A phenylalanine lies exposed on a face of beta strands, the only aromatic side chain in a site rich in valine, leucine and isoleucine. It belongs to our target, the ATP synthase epsilon chain from Verrucomicrobiota.

The target's sequence is: MLKLEIITPDAKVLSTEATQVVLPTELGEVGILTGHIPLVTKIVAGELKVVRESGDEFIAVDAGFAKVIGDTISVLTEAAIDVQAIDMAEVEAAQARAEEALRVAAEEGIDYEQLEQLEKNVQFLIAQKLSKSRRR

The starting design is a helical minibinder of 93 residues: GVVKEIRKLLKEIRKLLDEVIEDAEENDDYDEDVVAEIYDNVLEIFLIVLEAGFSPELEELLMEAIDLFLETVDVVTKVKAKKAAKKAKKKNQ

In silico complex, binder last:
Amino acid sequence: MLKLEIITPDAKVLSTEATQVVLPTELGEVGILTGHIPLVTKIVAGELKVVRESGDEFIAVDAGFAKVIGDTISVLTEAAIDVQAIDMAEVEAAQARAEEALRVAAEEGIDYEQLEQLEKNVQFLIAQKLSKSRRR
Amino acid sequence: GVVKEIRKLLKEIRKLLDEVIEDAEENDDYDEDVVAEIYDNVLEIFLIVLEAGFSPELEELLMEAIDLFLETVDVVTKVKAKKAAKKAKKKNQ
């Protein structure tokens, strides 16, 4: 069994067990099984799949990093949300607000770090929408 | 080298964690910016390991960084639980 830990900067930790975990990486989806060689990789905003005998669970994750050492997978990400818990109407409203904030910030010449953070927020909202839509 | 740079980041993480613990004990509070800084230092260690390539020594250092952040999470969780209990008690009065 794999142990999966998802860790966010607001000090939330999701810990669960799986037979397989599929990570969203820059190079595509990477499937992890027990006995996988050590791996450290960057992850992108997308869908993290947790495979169990009881069925599959899907978690929308923001950009971050993952390490695989032994049978433990640690994912450091800005945010993670169970896809079944996503409210599409709320996400669409949040995306509209975030995209407007990004447009205003770009026009007013706000510094690059602030623009980058706004872009990451939009990317995570898009990832939530896509994952929720795919699972309906 | 790489190990020295990671150990420097670990030392900074320990310093910041001490600040979180002290704030939690003295003020029943924590500074979100300090917690985020601990997280950022852990991410920097991830980046260094990714660029340098994996080895048993780097693996051990990375595990130490993750453990320190998990300890930070434990402290923050306790503070949040105390605040939630105080808020619930006040609301019932």

Every structure and outcome here is computed rather than measured, with each design judged at the interface of a predicted complex.

The binder's second helix lies across the target's Phe65 and its neighbours Val40 and Leu76. The third helix runs alongside, from the target's Ile69 to the turn at Pro9 and Asp10. Each mutant makes a single substitution in the best design so far and is compared with it.

The first mutant, p.Phe46Ile, is predicted to bind worse. The binder's Phe46 sits in the middle of helix 2, against the target's Val40, Phe65, Ala66, Lys67 and Leu76. With isoleucine, the binder cannot be placed reliably. Isoleucine is hydrophobic too, but probably too short to cover the same surface.

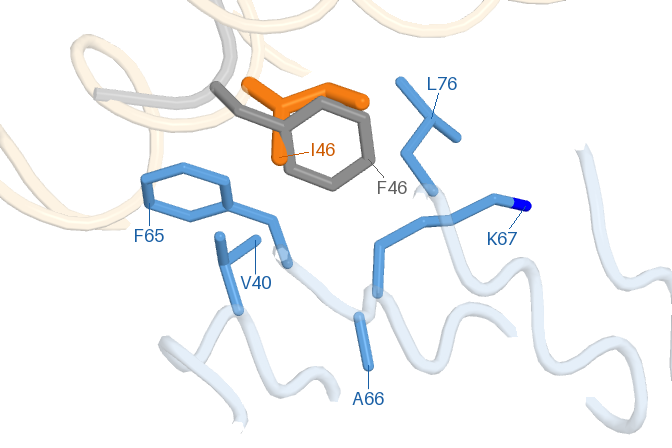
Close-up of p.Phe46Ile laid onto the earlier pose, with the old side chain gray, the new one orange, and target residues Val40, Phe65, Ala66, Lys67 and Leu76 blue. Dashes in these pictures mark polar contacts in a single prediction; only those that persist from model to model count as bonds in the text.

On helix 3, p.Glu59Ile scores below the starting design. The binder's Glu59 rests against the target's Ile69, so a hydrophobic replacement looks like a reasonable match. Yet the mutant yields no dependable complex, and the original contact does not explain why.

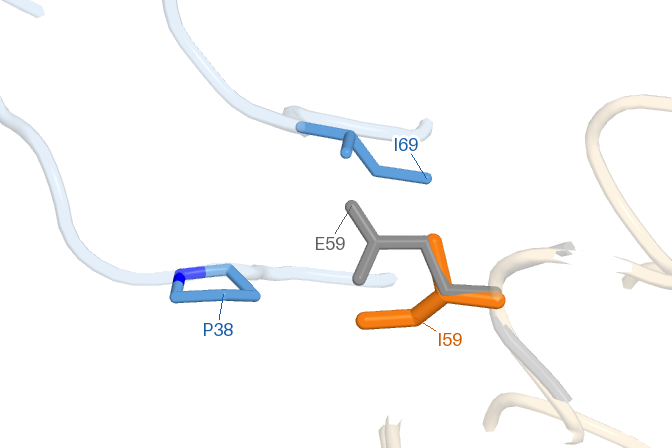
The p.Glu59Ile substitution, overlaid on the earlier pose beside the target's Pro38 and Ile69.

Back on helix 2, p.Tyr39Met is a predicted loss. The binder's Tyr39 does two jobs: it contacts the target's Thr8, Pro9 and Leu76, and it hydrogen bonds to the backbone of the target's Thr77. Methionine has neither the ring nor the hydroxyl, which may be why the binding mode becomes uncertain.

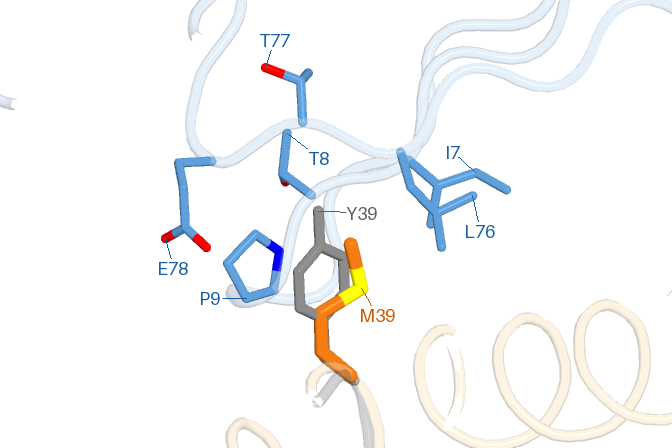
An overlay of p.Tyr39Met on the earlier pose, with the target's Thr8, Pro9, Leu76 and Thr77.

At the same position, p.Tyr39Arg is expected to reduce affinity. Arginine is long and can donate hydrogen bonds, but no convincing complex emerges. A flexible, charged side chain is presumably a poor stand-in for a ring beside the target's Pro9 and Leu76.

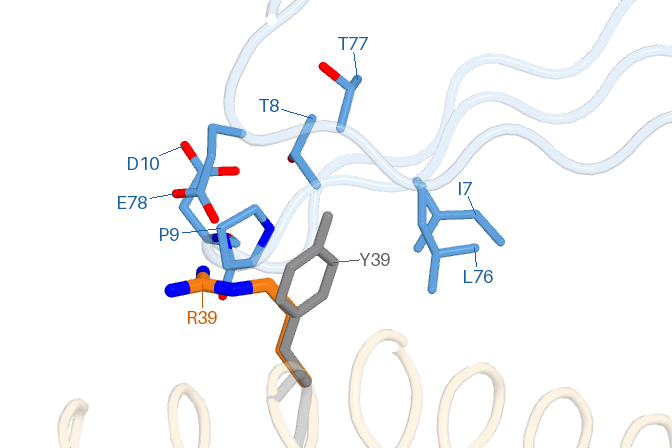
The p.Tyr39Arg substitution on the earlier pose, near the target's Pro9, Asp10, Leu76 and Glu78.

Toward the end of helix 3, p.Lys80Arg leaves the score about level. The binder's Lys80 hydrogen bonds to the backbone of the target's Asp10, and arginine keeps that bond while also reaching the backbone of Ala11. Either long, basic side chain seems to serve, and an added hydrogen bond need not bring a gain. Lysine stays.

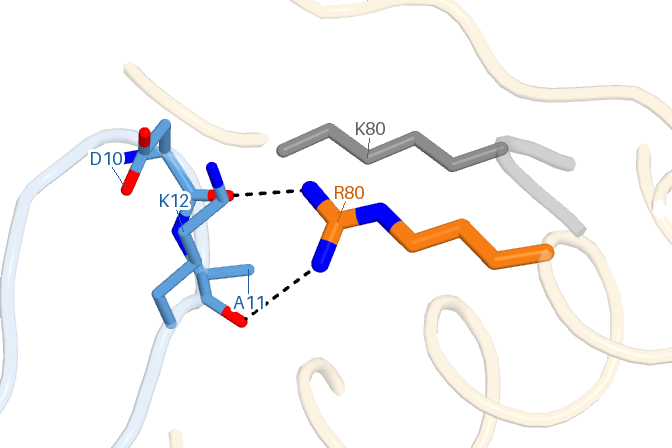
Close-up of p.Lys80Arg with the target's Asp10, Ala11 and Lys12.

Two turns earlier, p.Val73Trp is inferior by the score. The binder's small Val73 meets the target's Ala11 and Val13, whereas the tryptophan mutant has no well-defined position on the target. A likely reading is that the helix passes too close to this strand to admit an indole ring.

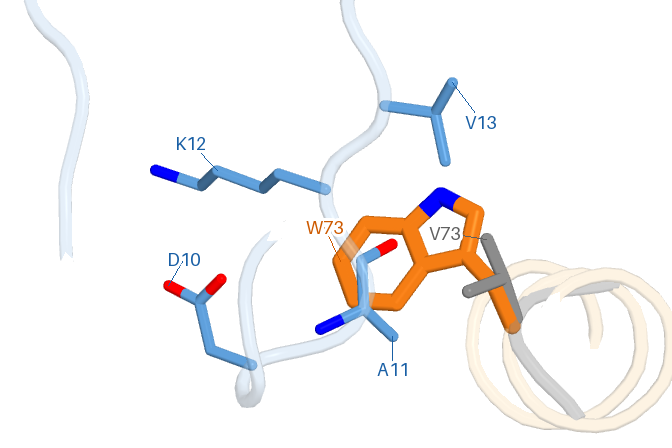
The p.Val73Trp substitution, superimposed on the earlier pose by the target's Ala11, Lys12 and Val13.

The p.Glu59Val mutant is predicted to bind worse. Valine offers the target's Ile69 a smaller hydrophobic partner than isoleucine does, and again the complex is uncertain. Both replacements remove a charge and branch at the beta carbon, which helices tend to disfavor, so the cause may lie within the binder itself.

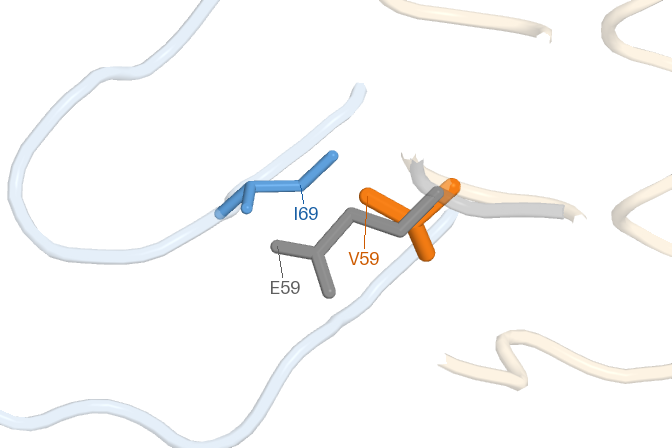
An overlay of p.Glu59Val on the earlier pose, next to the target's Ile69.

In helix 2, p.Leu43Phe scores below the best design so far. The binder's Leu43 touches the target's Phe65 and Leu76. A new ring could in principle stack with Phe65, but the prediction settles on no trustworthy arrangement. There may be too little room between the binder's own Tyr39 and Phe46.

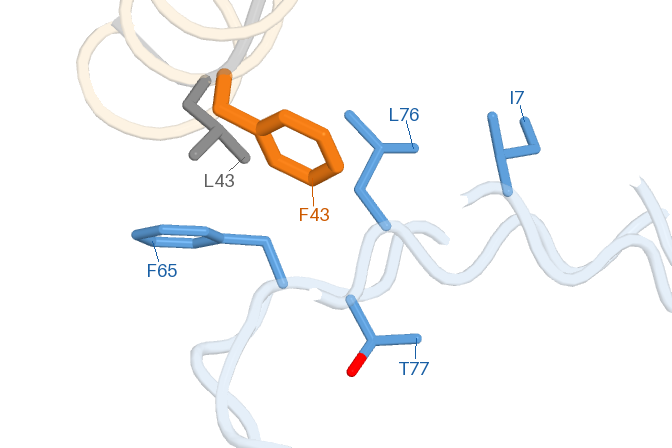
The p.Leu43Phe substitution laid onto the earlier pose, facing the target's Phe65 and Leu76.

With p.Tyr39Gln, affinity is expected to fall. Glutamine's amide could hydrogen bond to the target's backbone as tyrosine does, but it offers little nonpolar surface to the target's Pro9 and Leu76. The mutant's placement is unreliable, suggesting that a hydrogen bonding group alone is not enough.

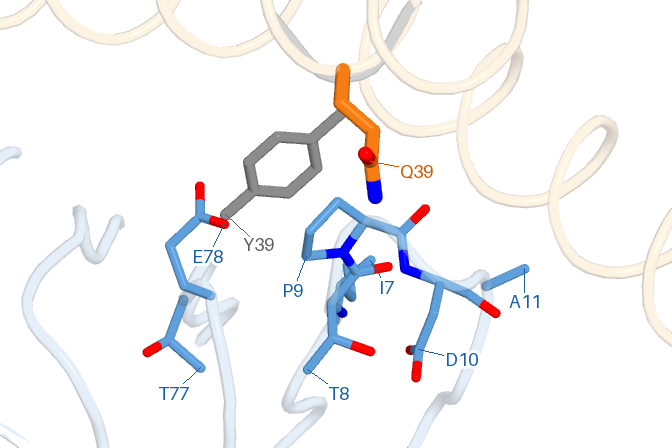
An overlay of p.Tyr39Gln on the earlier pose, among the target's Thr8, Pro9, Thr77 and Glu78.

At the centre of the interface, p.Phe46Gln brings a predicted loss. No clear binding mode remains once the ring is gone. In the original arrangement, glutamine would bury a polar amide among the target's Val40, Phe65 and Leu76. Together with the isoleucine result, this points to a need for both size and hydrophobicity.

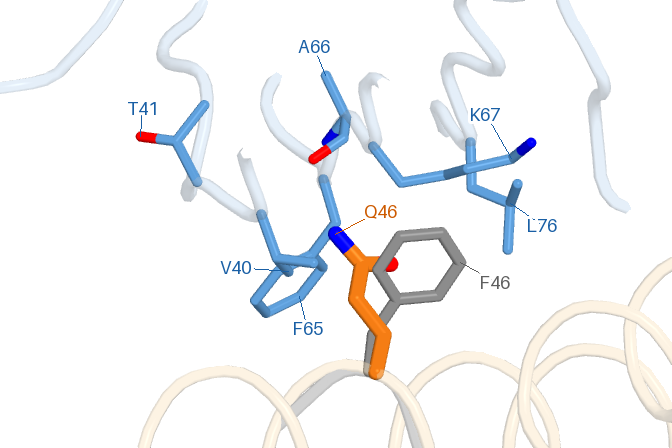
The p.Phe46Gln substitution on the earlier pose, with the target's Val40, Phe65, Lys67 and Leu76.

In the loop between helices 2 and 3, p.Phe54Gln scores about the same as the starting design. The binder's Phe54 contacts the target's Pro38, Val40 and Ile69. Glutamine gives up Ile69 but touches Leu39 and hydrogen bonds to its backbone. Elsewhere, the binder's Tyr39 gains the target's Glu78 while losing Thr8 and the bond to Thr77, and the binder's Phe46 loses the target's Ala66. These changes appear to cancel, and the substitution is not kept.

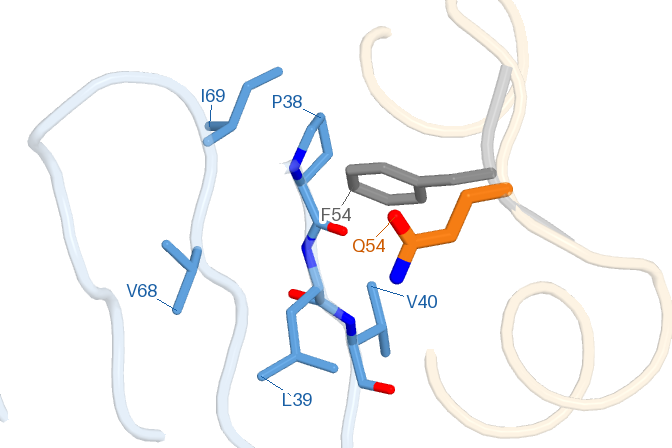
Close-up of p.Phe54Gln with the target's Pro38, Leu39, Val40 and Ile69.

On helix 3, p.Phe69Tyr is predicted to weaken binding. The binder's Phe69 lies against the target's Ile7 and Thr8. Tyrosine adds only a hydroxyl, yet the complex becomes doubtful. Perhaps that group finds neither space nor a hydrogen bonding partner.

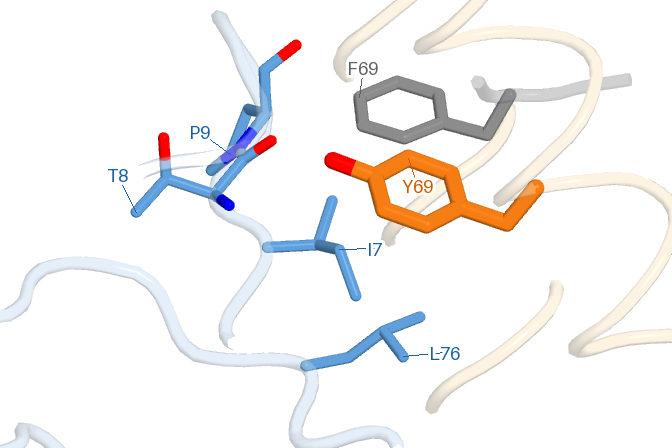
Close-up of p.Phe69Tyr with the target's Ile7, Thr8, Pro9 and Leu76.

The p.Val73Tyr mutant scores below the best design so far. Like tryptophan, tyrosine puts a large ring where valine meets the target's Ala11 and Val13, and it too leaves the binder without a credible placement. Crowding would account for both results.

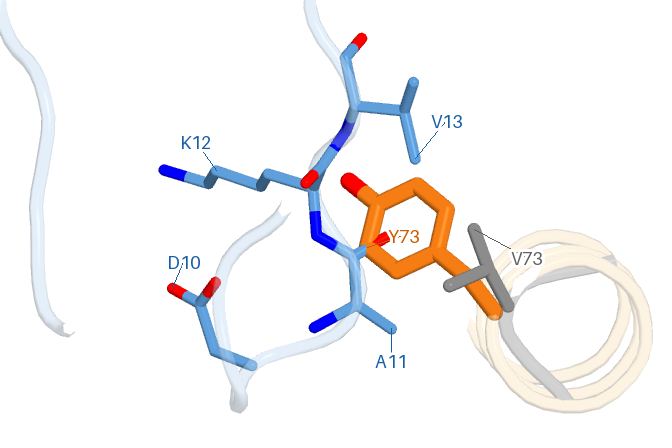
The p.Val73Tyr substitution, overlaid on the earlier pose beside the target's Asp10 through Val13.

For p.Phe69Asp, the prediction is reduced affinity. Aspartate replaces the ring beside the target's Ile7 and Thr8 with a short, charged group that is costly to bury, and the resulting complex is unreliable. Both substitutions here add polarity, so the position seems to prefer a wholly nonpolar side chain.

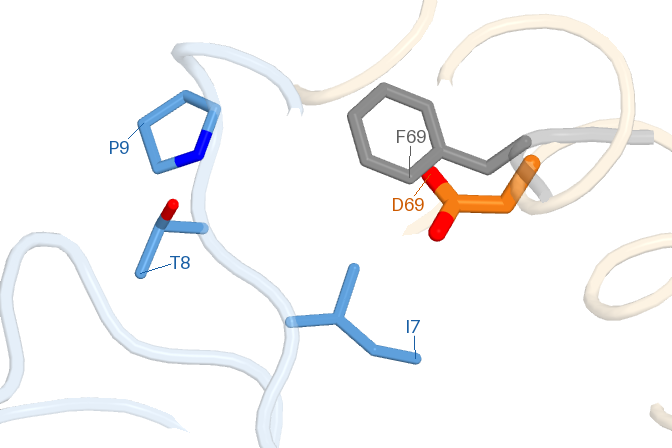
An overlay of p.Phe69Asp on the earlier pose, with the target's Ile7, Thr8 and Pro9.

On helix 2, p.Tyr39Leu is inferior by the score. Leucine matches the nonpolar character of the target's Pro9 and Leu76, but its side chain cannot bond to the backbone of Thr77, and the docking is uncertain. Methionine, arginine, glutamine and leucine each supply only part of tyrosine's chemistry, which suggests that the combination of ring, reach and hydroxyl matters.

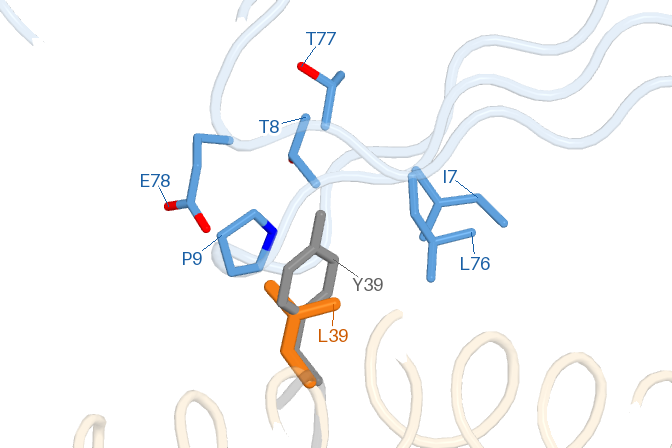
The p.Tyr39Leu substitution on the earlier pose, near the target's Pro9, Leu76 and Thr77.

The helix 3 substitution p.Leu62Phe is a predicted loss. The binder's Leu62 leans on the target's Lys67, whose long carbon chain can act as a nonpolar surface. Phenylalanine gives no dependable model of the interaction. Its bulk may disturb that contact or the fit between the binder's own helices.

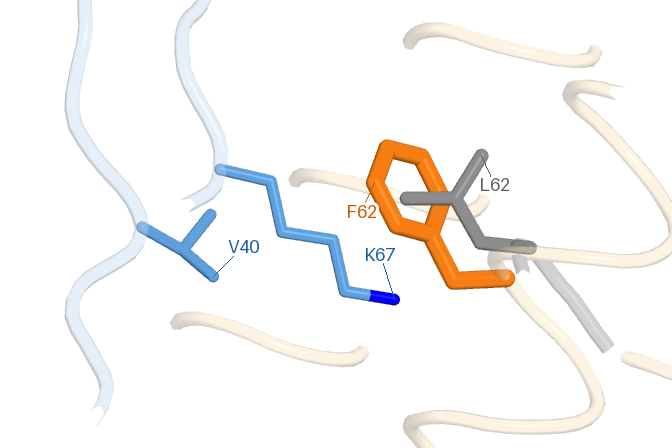
Close-up of p.Leu62Phe with the target's Val40 and Lys67.

Farther along that helix, p.Thr77Trp is expected to reduce affinity. The binder's Thr77, not to be confused with the target's, only grazes the target's Ala11. A larger side chain might extend so light a contact, but with tryptophan the binding mode is unresolved. The contacts offer no clear reason.

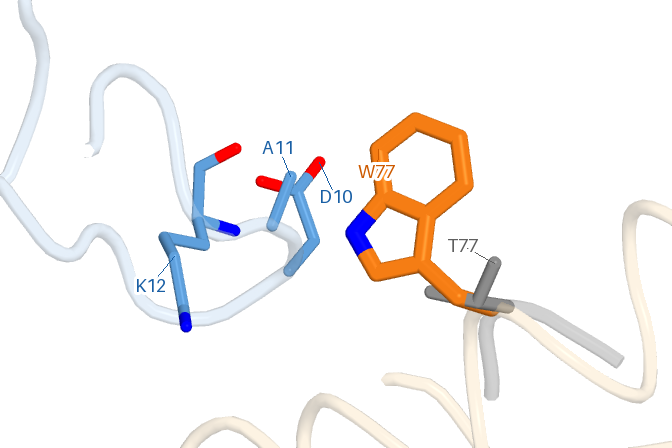
Close-up of p.Thr77Trp with the target's Asp10, Ala11 and Lys12.

Near the end of helix 2, p.Leu50Tyr is predicted to bind far better. The binder's Leu50 contacts the target's Val40 and Phe65. Tyrosine keeps both, extends to Thr41 and Lys42, and hydrogen bonds to the target's Glu26. It seems well suited to this boundary, with a ring for the hydrophobic patch and a hydroxyl for the polar rim.

The rest of the interface adjusts too. The binder's Tyr39 trades contact with the target's Thr8 for Thr77 and Glu78, adding a hydrogen bond to the Glu78 backbone. The binder's Val42 loses touch with the target's Leu76, as does its Leu43 with the target's Phe65. This mutant becomes the best design so far.

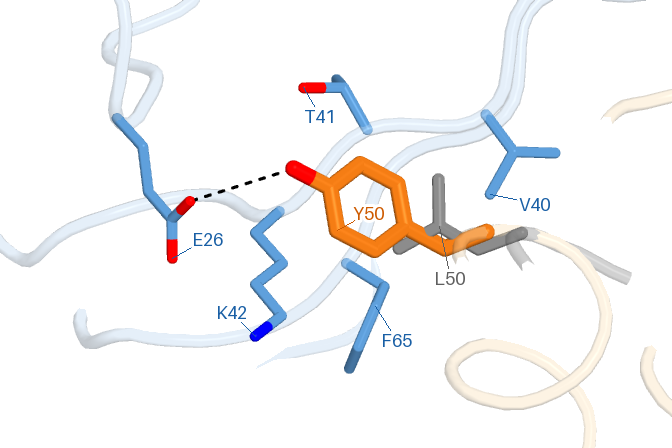
Close-up of p.Leu50Tyr with the target's Glu26, Val40, Thr41, Lys42 and Phe65.

Added to that design, p.Phe54Leu is expected to enhance affinity further. Leucine preserves the binder loop's contacts with the target's Pro38, Val40 and Ile69, and adds Leu39. Glutamine, tried before Tyr50 was present, also reaches Leu39 but lets go of Ile69. A nonpolar side chain smaller than phenylalanine may simply nest better across the whole patch. The substitution is carried forward.

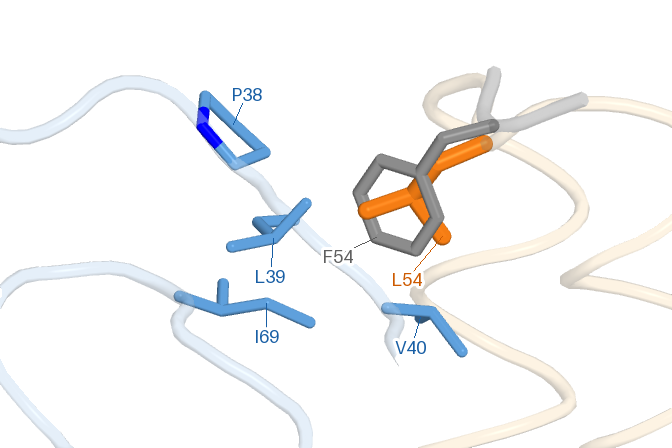
Close-up of p.Phe54Leu with the target's Pro38, Leu39, Val40 and Ile69.

The best design overall combines p.Leu50Tyr and p.Phe54Leu. It scores far above the starting design, and its interface is predicted with confidence.

Its sequence is: GVVKEIRKLLKEIRKLLDEVIEDAEENDDYDEDVVAEIYDNVLEIFLIVYEAGLSPELEELLMEAIDLFLETVDVVTKVKAKKAAKKAKKKNQ

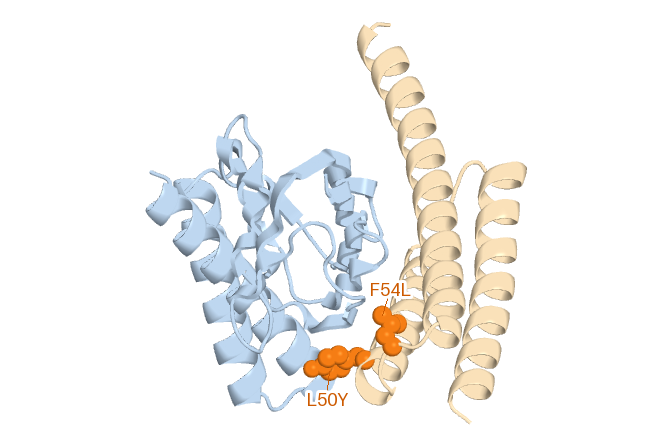
The whole final complex, with the target pale blue, the binder pale orange, and the side chains from p.Leu50Tyr and p.Phe54Leu as orange spheres.

Against this target, the predictions favor a row of aromatic side chains along helix 2. The binder's Phe46 covers the hydrophobic centre around the target's Val40, Phe65 and Leu76, and a tyrosine on either side joins nonpolar contact to hydrogen bonding. Tyr39 reaches the backbone of the target's Thr77 and Glu78, while Tyr50, the source of the largest predicted gain, reaches the target's Glu26.

Around that row, they favor nonpolar side chains sized to their places: leucine at binder position 54 for the target's Pro38 to Val40 stretch, phenylalanine at 69 beside the target's Ile7, and a small residue like valine at 73 over the target's Ala11. At the edges, lysine and arginine serve about equally at binder position 80, where the final design's lysine also forms a salt bridge with the target's Asp10. Glutamate at 59 is preferred to isoleucine or valine.

The predictions argue against removing the rings at binder positions 39 and 46, adding polarity at 69, or introducing bulky aromatics at 43, 62, 73 and 77. The one place where a new ring improves the score is position 50, where it keeps the existing hydrophobic contacts and its hydroxyl finds a partner on the target.